Student: How does a small protein hold on to a helical surface where tryptophan, methionine and leucine sit among glutamine, arginine and aspartate? That is the problem posed by this site on a beta-xylosidase from Actinomycetes.

The target sequence, possibly a single domain, is: MDRRARLWLEMSRSYHQKKDSLAALQTLQRATDISEESMRCHPLSRGIAGELVARGGRLVERDARSLATRLGLIV

The starting minibinder, 74 residues long, is: SELERELEREVRRGGDDGLVGRLTRVQERAVDRSPGSSDVVPRFRAALEAVARRHPELAPYVDSMTDFMRPLLQ

In silico complex, binder last:
């Protein structure tokens, strides 16, 4: 995995743990823009995206669904 | 400010893409225009606060969006 993409993914996990859905989404989008194939295959990225769709709130909902679709999740 | 106008335009624009993605692109452009400068962070926050006064649904996210600016500088 690209080092930059891994950094963004790790930041996304940290924001997700803090319940900061917007920052978790923004960082995961950036990780995915850098290395979409790695994010599609990674259980952490797919898990965060799924939680953002389910519990991220109305402001992030459309972006979270679009991201989940990019990652191959059924949403 | 120009940044404020950009942010408000994206908030008002609507469309098929999601708001967060649109605002992220504004953040990225602002960073690209200010290479090596951390002054863009307080400028972005001030602009976002001004937009949030007119679009109150954004007010809870001002801190999160401002915080995202710092990793973009690196």

Tutor: It has to cover the greasy side chains while leaving polar groups with partners or access to water. Every structure and outcome we discuss is a computed prediction, and none is an experimental measurement. Each variant is built on the current lead, the best binder so far, and compared with it.

Student: What does Thr24→Asn do, in the binder's second helix?

Tutor: It ranks lower. Thr24 hydrogen-bonds to target Gln26. Asparagine can also form hydrogen bonds, though with a different reach, but this variant has no reliable binding pose to show whether it does.

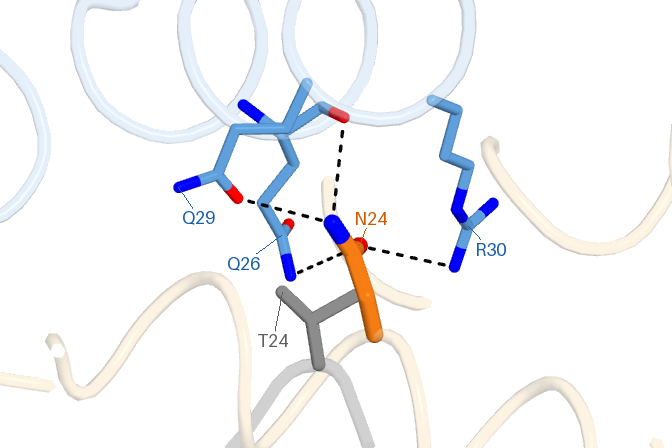
Thr24→Asn is shown with the old side chain gray, the new one orange, and target Gln26, Gln29 and Arg30 blue. Dashes in these pictures mark polar contacts in a single prediction; a bond that most other predictions lack is treated as absent in the text.

Student: And Met65→Tyr, in the fourth helix?

Tutor: That is predicted to be very damaging. Met65 rests against target Leu22, and with tyrosine the binder's placement becomes uncertain. A rigid ring may not fit where a flexible chain does.

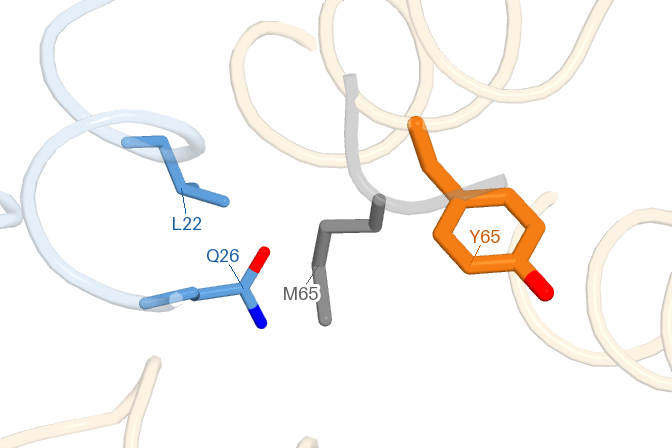
Met65→Tyr is laid onto the earlier design's pose beside target Leu22 and Gln26.

Student: What about Gly18→Arg, in the loop before the second helix?

Tutor: It scores far below the current lead. Gly18 only grazes target Arg62 and Asp63. Arginine could in principle pair with that aspartate, but no dependable complex emerges.

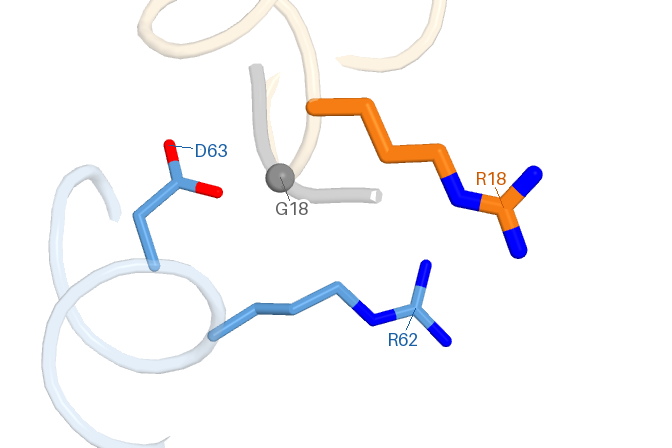
Gly18→Arg appears with target Arg62 and Asp63.

Student: Suppose the charge is reversed, with Gly18→Glu?

Tutor: This also ranks far lower, again without a trustworthy pose. Since both charges fare badly, the loop probably needs glycine's small size or backbone freedom near target Arg62 and Asp63.

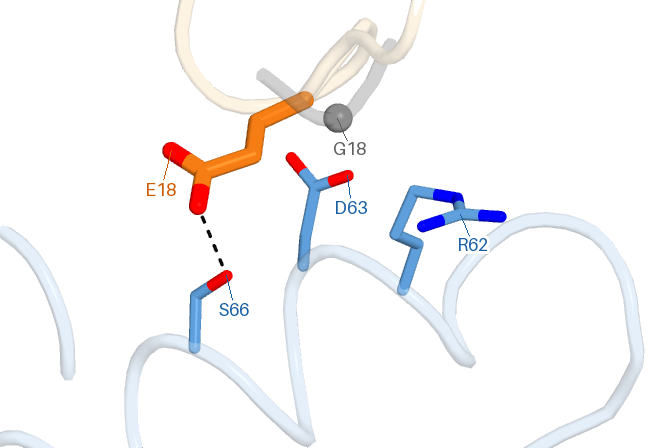
Gly18→Glu is drawn beside target Arg62, Asp63 and Ser66.

Student: How does Val20→Phe fare in the second helix?

Tutor: It is predicted to diminish binding sharply. Val20 nestles among target Leu25, Gln26, Val60 and Asp63, with a backbone hydrogen bond to Asp63. The variant's contacts are uncertain, but a phenyl ring plausibly overfills that space.

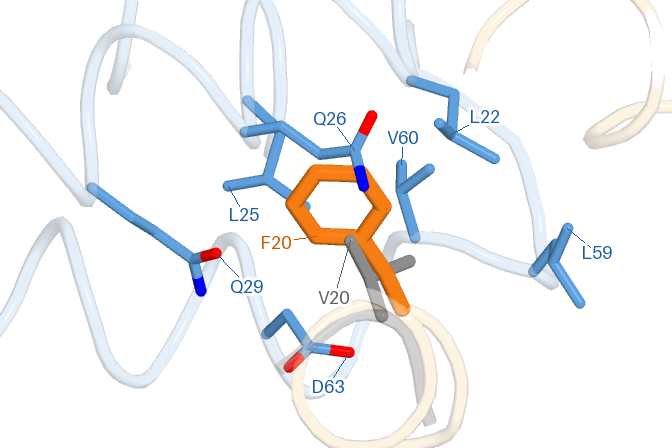
Val20→Phe is overlaid on the earlier design's pose among target Leu22, Leu25, Gln26, Gln29, Leu59, Val60 and Asp63.

Student: What happens with Phe68→Lys, in the fourth helix?

Tutor: The substitution is predicted to destabilize the complex greatly. Phe68 lies against target Trp8 and Gln26, whereas the lysine variant finds no convincing placement. Trading a broad aromatic face for a charged chain likely removes important packing.

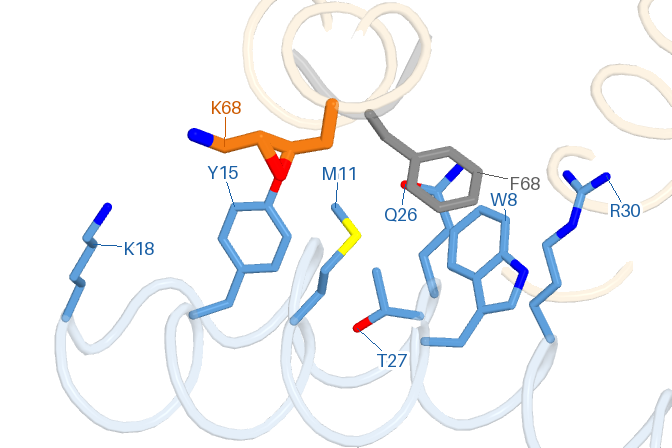
Phe68→Lys is shown with target Trp8, Met11, Tyr15, Lys18, Gln26, Thr27 and Arg30.

Student: And next door, Asp67→Val?

Tutor: It scores below the current lead. Asp67 has no consistent partner on the target and the variant's pose is unreliable, so contacts don't explain this.

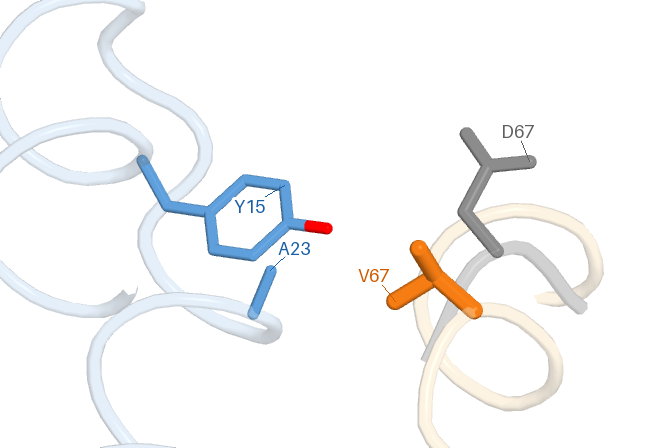
Asp67→Val appears near target Tyr15 and Ala23.

Student: Back in the second helix, what does Val20→Ile do?

Tutor: It ranks lower, though by less than phenylalanine does. Isoleucine adds just one carbon, yet valine's fit against target Leu25 and Val60 gives way to an uncertain pose. Together, these variants suggest a tight size limit.

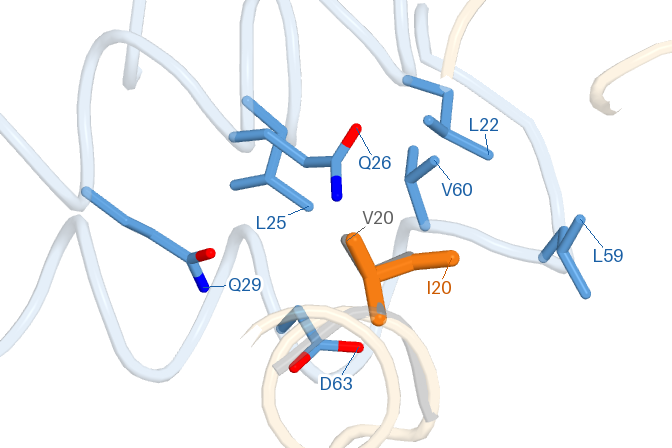
Val20→Ile sits among target Leu22, Leu25, Gln26, Gln29, Leu59, Val60 and Asp63.

Student: How about Thr24→Tyr?

Tutor: It is predicted to be highly damaging. Tyrosine keeps a hydroxyl but holds it much farther out, perhaps too far to reproduce threonine's bond to target Gln26. There is no reliable pose to confirm that.

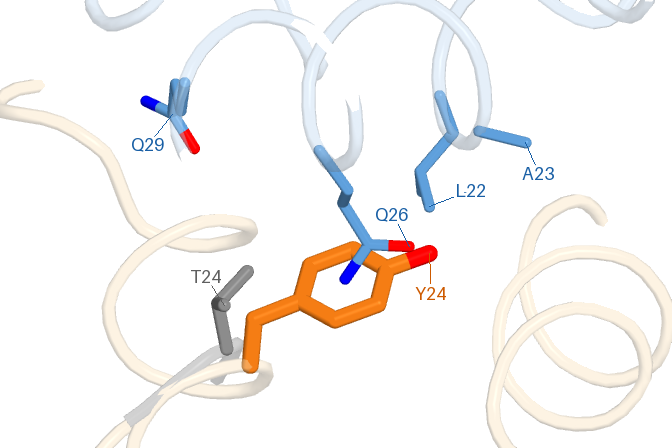
Thr24→Tyr is placed on the earlier design's pose with target Leu22, Ala23, Gln26 and Gln29.

Student: What comes of Pro71→Leu, in the fourth helix?

Tutor: It is predicted to boost binding greatly, and this variant becomes the current lead. Proline touches target Trp8 and Met11; leucine keeps both and also reaches Tyr15. It probably covers this hydrophobic patch better, and it restores the backbone NH that proline lacks, which may steady the helix.

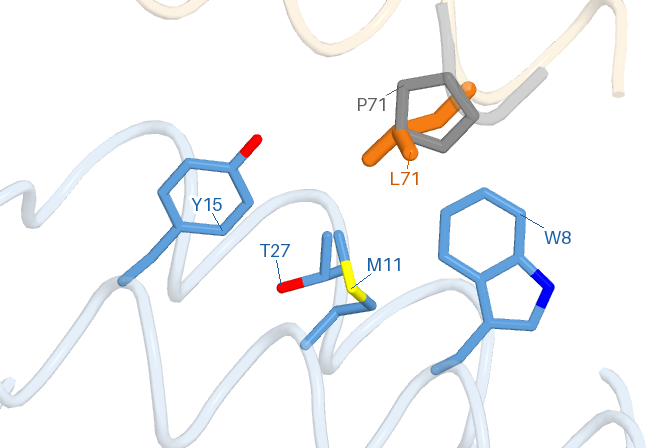
Pro71→Leu is drawn with target Trp8, Met11, Tyr15 and Thr27.

Student: With Leu71 in the binder, what does Thr24→Ala do?

Tutor: That variant ranks lower. Alanine lacks the hydroxyl that bonds to target Gln26 and only brushes that residue, while binder Leu71 loses touch with target Tyr15. The missing hydrogen bond may account for part of the drop.

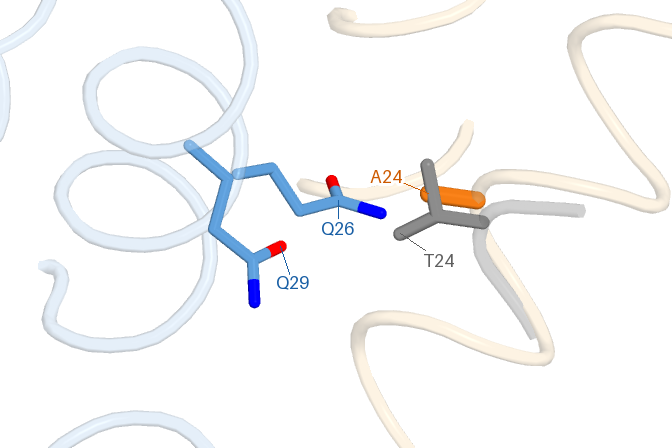
Thr24→Ala appears beside target Gln26 and Gln29.

Student: And Leu72→Thr, near the end of the fourth helix?

Tutor: It is predicted to be advantageous and is carried forward. In the preceding lead, Leu72 leans on target Arg30; threonine sits against target Trp8 instead. A smaller, partly polar residue may suit this boundary between aromatic and charged surface. Binder Leu71 loses its contact with target Tyr15 here too, so that contact seems dispensable.

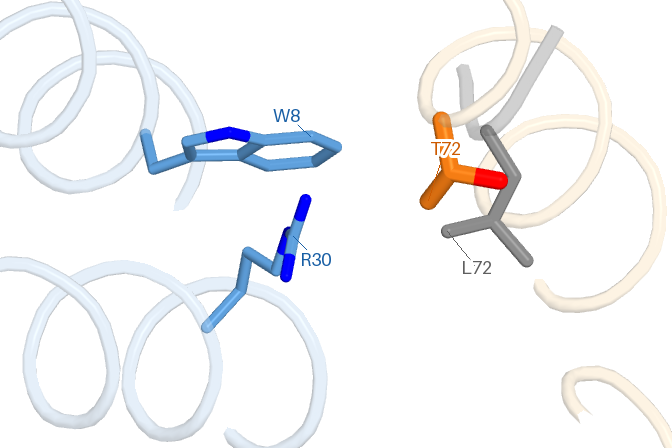
Leu72→Thr is shown with target Trp8 and Arg30.

Student: What about Tyr61→Arg, earlier in that helix?

Tutor: It scores far below the current lead. Tyrosine lies against target Leu22 and Leu59. Arginine keeps Leu22 and gains a salt bridge to target Asp20, but gives up Leu59. The charge pair apparently cannot replace a ring spanning those leucines.

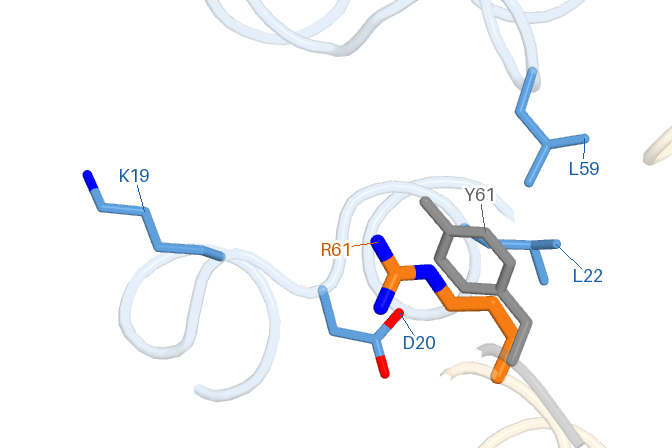
Tyr61→Arg is drawn among target Lys19, Asp20, Leu22 and Leu59.

Student: How does Thr24→Tyr fare on this newer background?

Tutor: Again it ranks far lower. Threonine's hydrogen bond to target Gln26 is present in the current lead, while the variant has no credible docked arrangement. The ring seems a poor fit on either background.

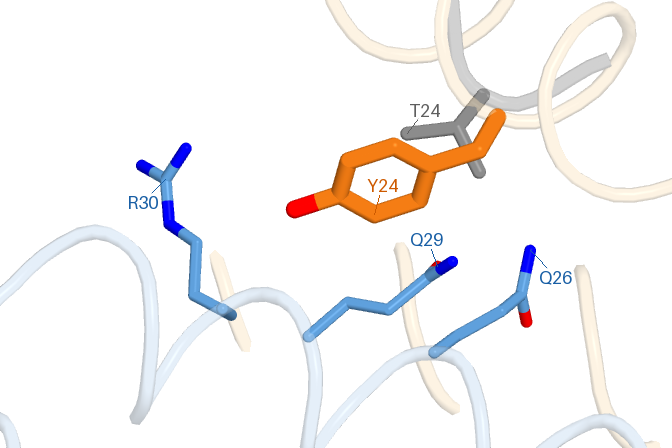
Thr24→Tyr appears with target Gln26, Gln29 and Arg30.

Student: What does Asp16→Pro do in the loop?

Tutor: It is predicted to be tolerated, ranking about level, so the current lead keeps aspartate. Either residue makes a backbone hydrogen bond to target Arg62, which may be why the side chain matters little.

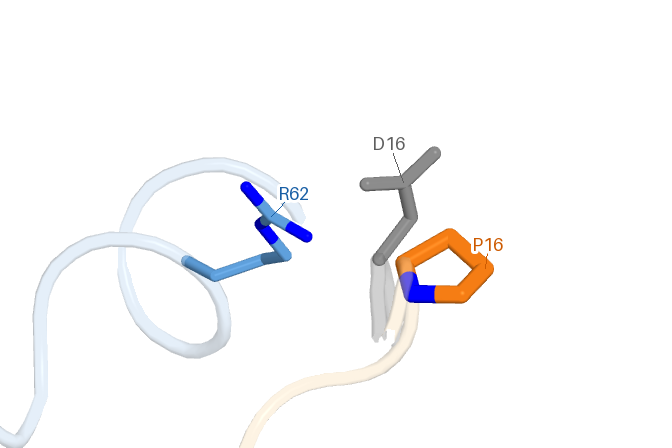
Asp16→Pro is shown beside target Arg62.

Student: And Ser64→Met, in the fourth helix?

Tutor: That is predicted to destabilize the complex severely. Serine hydrogen-bonds to target Asp20. Methionine lacks the hydroxyl and needs more room; either could matter, and the variant's pose is too uncertain to tell.

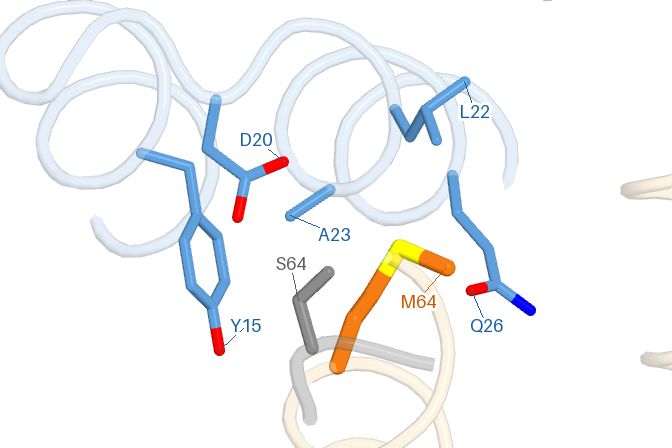
Ser64→Met sits among target Tyr15, Asp20, Leu22, Ala23 and Gln26.

Student: Returning to the loop, what about Gly18→Lys?

Tutor: It ranks far lower. Where glycine skims target Arg62 and Asp63, lysine presses against Asp63. Binder Asp16 gains a salt bridge to target Arg58, and binder Thr72 swaps its packing against target Trp8 for a hydrogen bond to Arg30. Despite these new interactions, a long side chain here probably disturbs the loop's fit, as with arginine and glutamate.

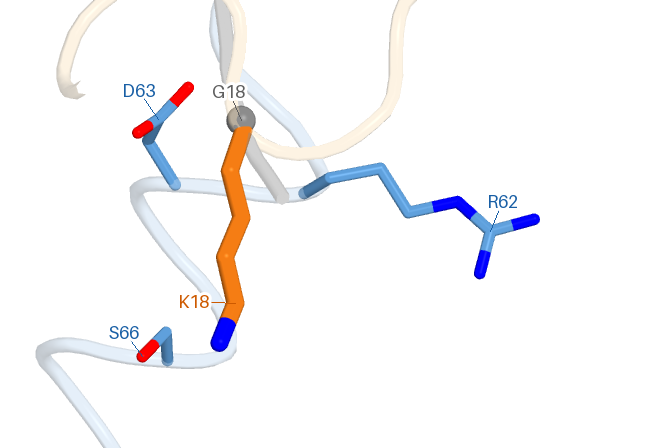
Gly18→Lys is drawn with target Arg62, Asp63 and Ser66.

Student: What happens with Leu19→Met, at the start of the second helix?

Tutor: It scores above the current lead and replaces it. Methionine keeps the backbone hydrogen bond to target Asp63 but loses leucine's contact with target Leu59. Binder Pro60 now meets Leu59, and binder Tyr61 hydrogen-bonds to that leucine's backbone. Meanwhile, binder Val20 leaves target Leu22 and Val60, binder Thr24 loses its bond to target Gln26, and binder Glu28 approaches the like-charged target Asp33. The interface seems to resettle favorably overall, though no single contact explains the gain.

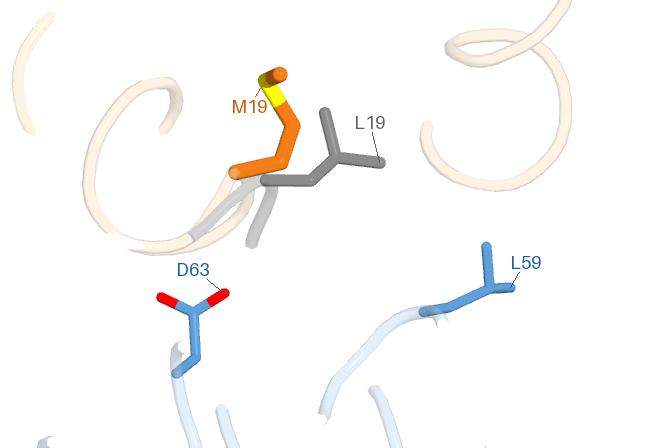
Leu19→Met appears beside target Leu59 and Asp63.

Student: Which design comes out best overall?

Tutor: The one combining Pro71→Leu, Leu72→Thr and Leu19→Met. It ranks far higher than the start, and its interface is predicted with confidence.

Its sequence is: SELERELEREVRRGGDDGMVGRLTRVQERAVDRSPGSSDVVPRFRAALEAVARRHPELAPYVDSMTDFMRLTLQ

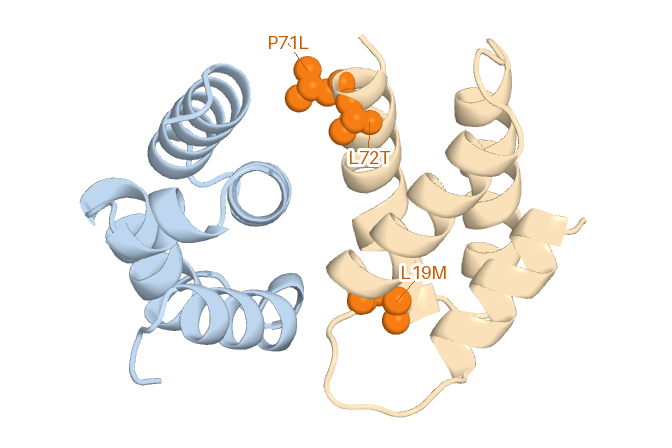
The whole final complex shows the target in pale blue and the binder in pale orange, with side chains that differ from the start as orange spheres.

Student: So what does this target want from a binder?

Tutor: The predictions favor a backbone anchor paired with hydrophobic packing. Binder Gly15 makes a backbone hydrogen bond to target Arg62, and binder Met19, Val20 and Gly21 do the same with target Asp63, a natural partner for the free NH groups at a helix's start. Here the binder does best with glycine at 18, flexible methionine at 19, and compact valine at 20 against target Leu25.

Along the binder's fourth helix, they favor aromatic rings at 61, over target Leu22 and Leu59, and at 68, against target Trp8, Gln26 and Arg30. Leucine at 71 and threonine at 72 also cover that tryptophan. Small hydroxyl-bearing residues are preferred at binder positions 24 and 64, although their original hydrogen bonds are absent from the final model, so shape may matter as much as bonding.

They disfavor long charged side chains at binder position 18, extra bulk at 20, 24, 64 or 65, and replacing the rings at 61 or 68 with charged chains, even where that brings a new salt bridge.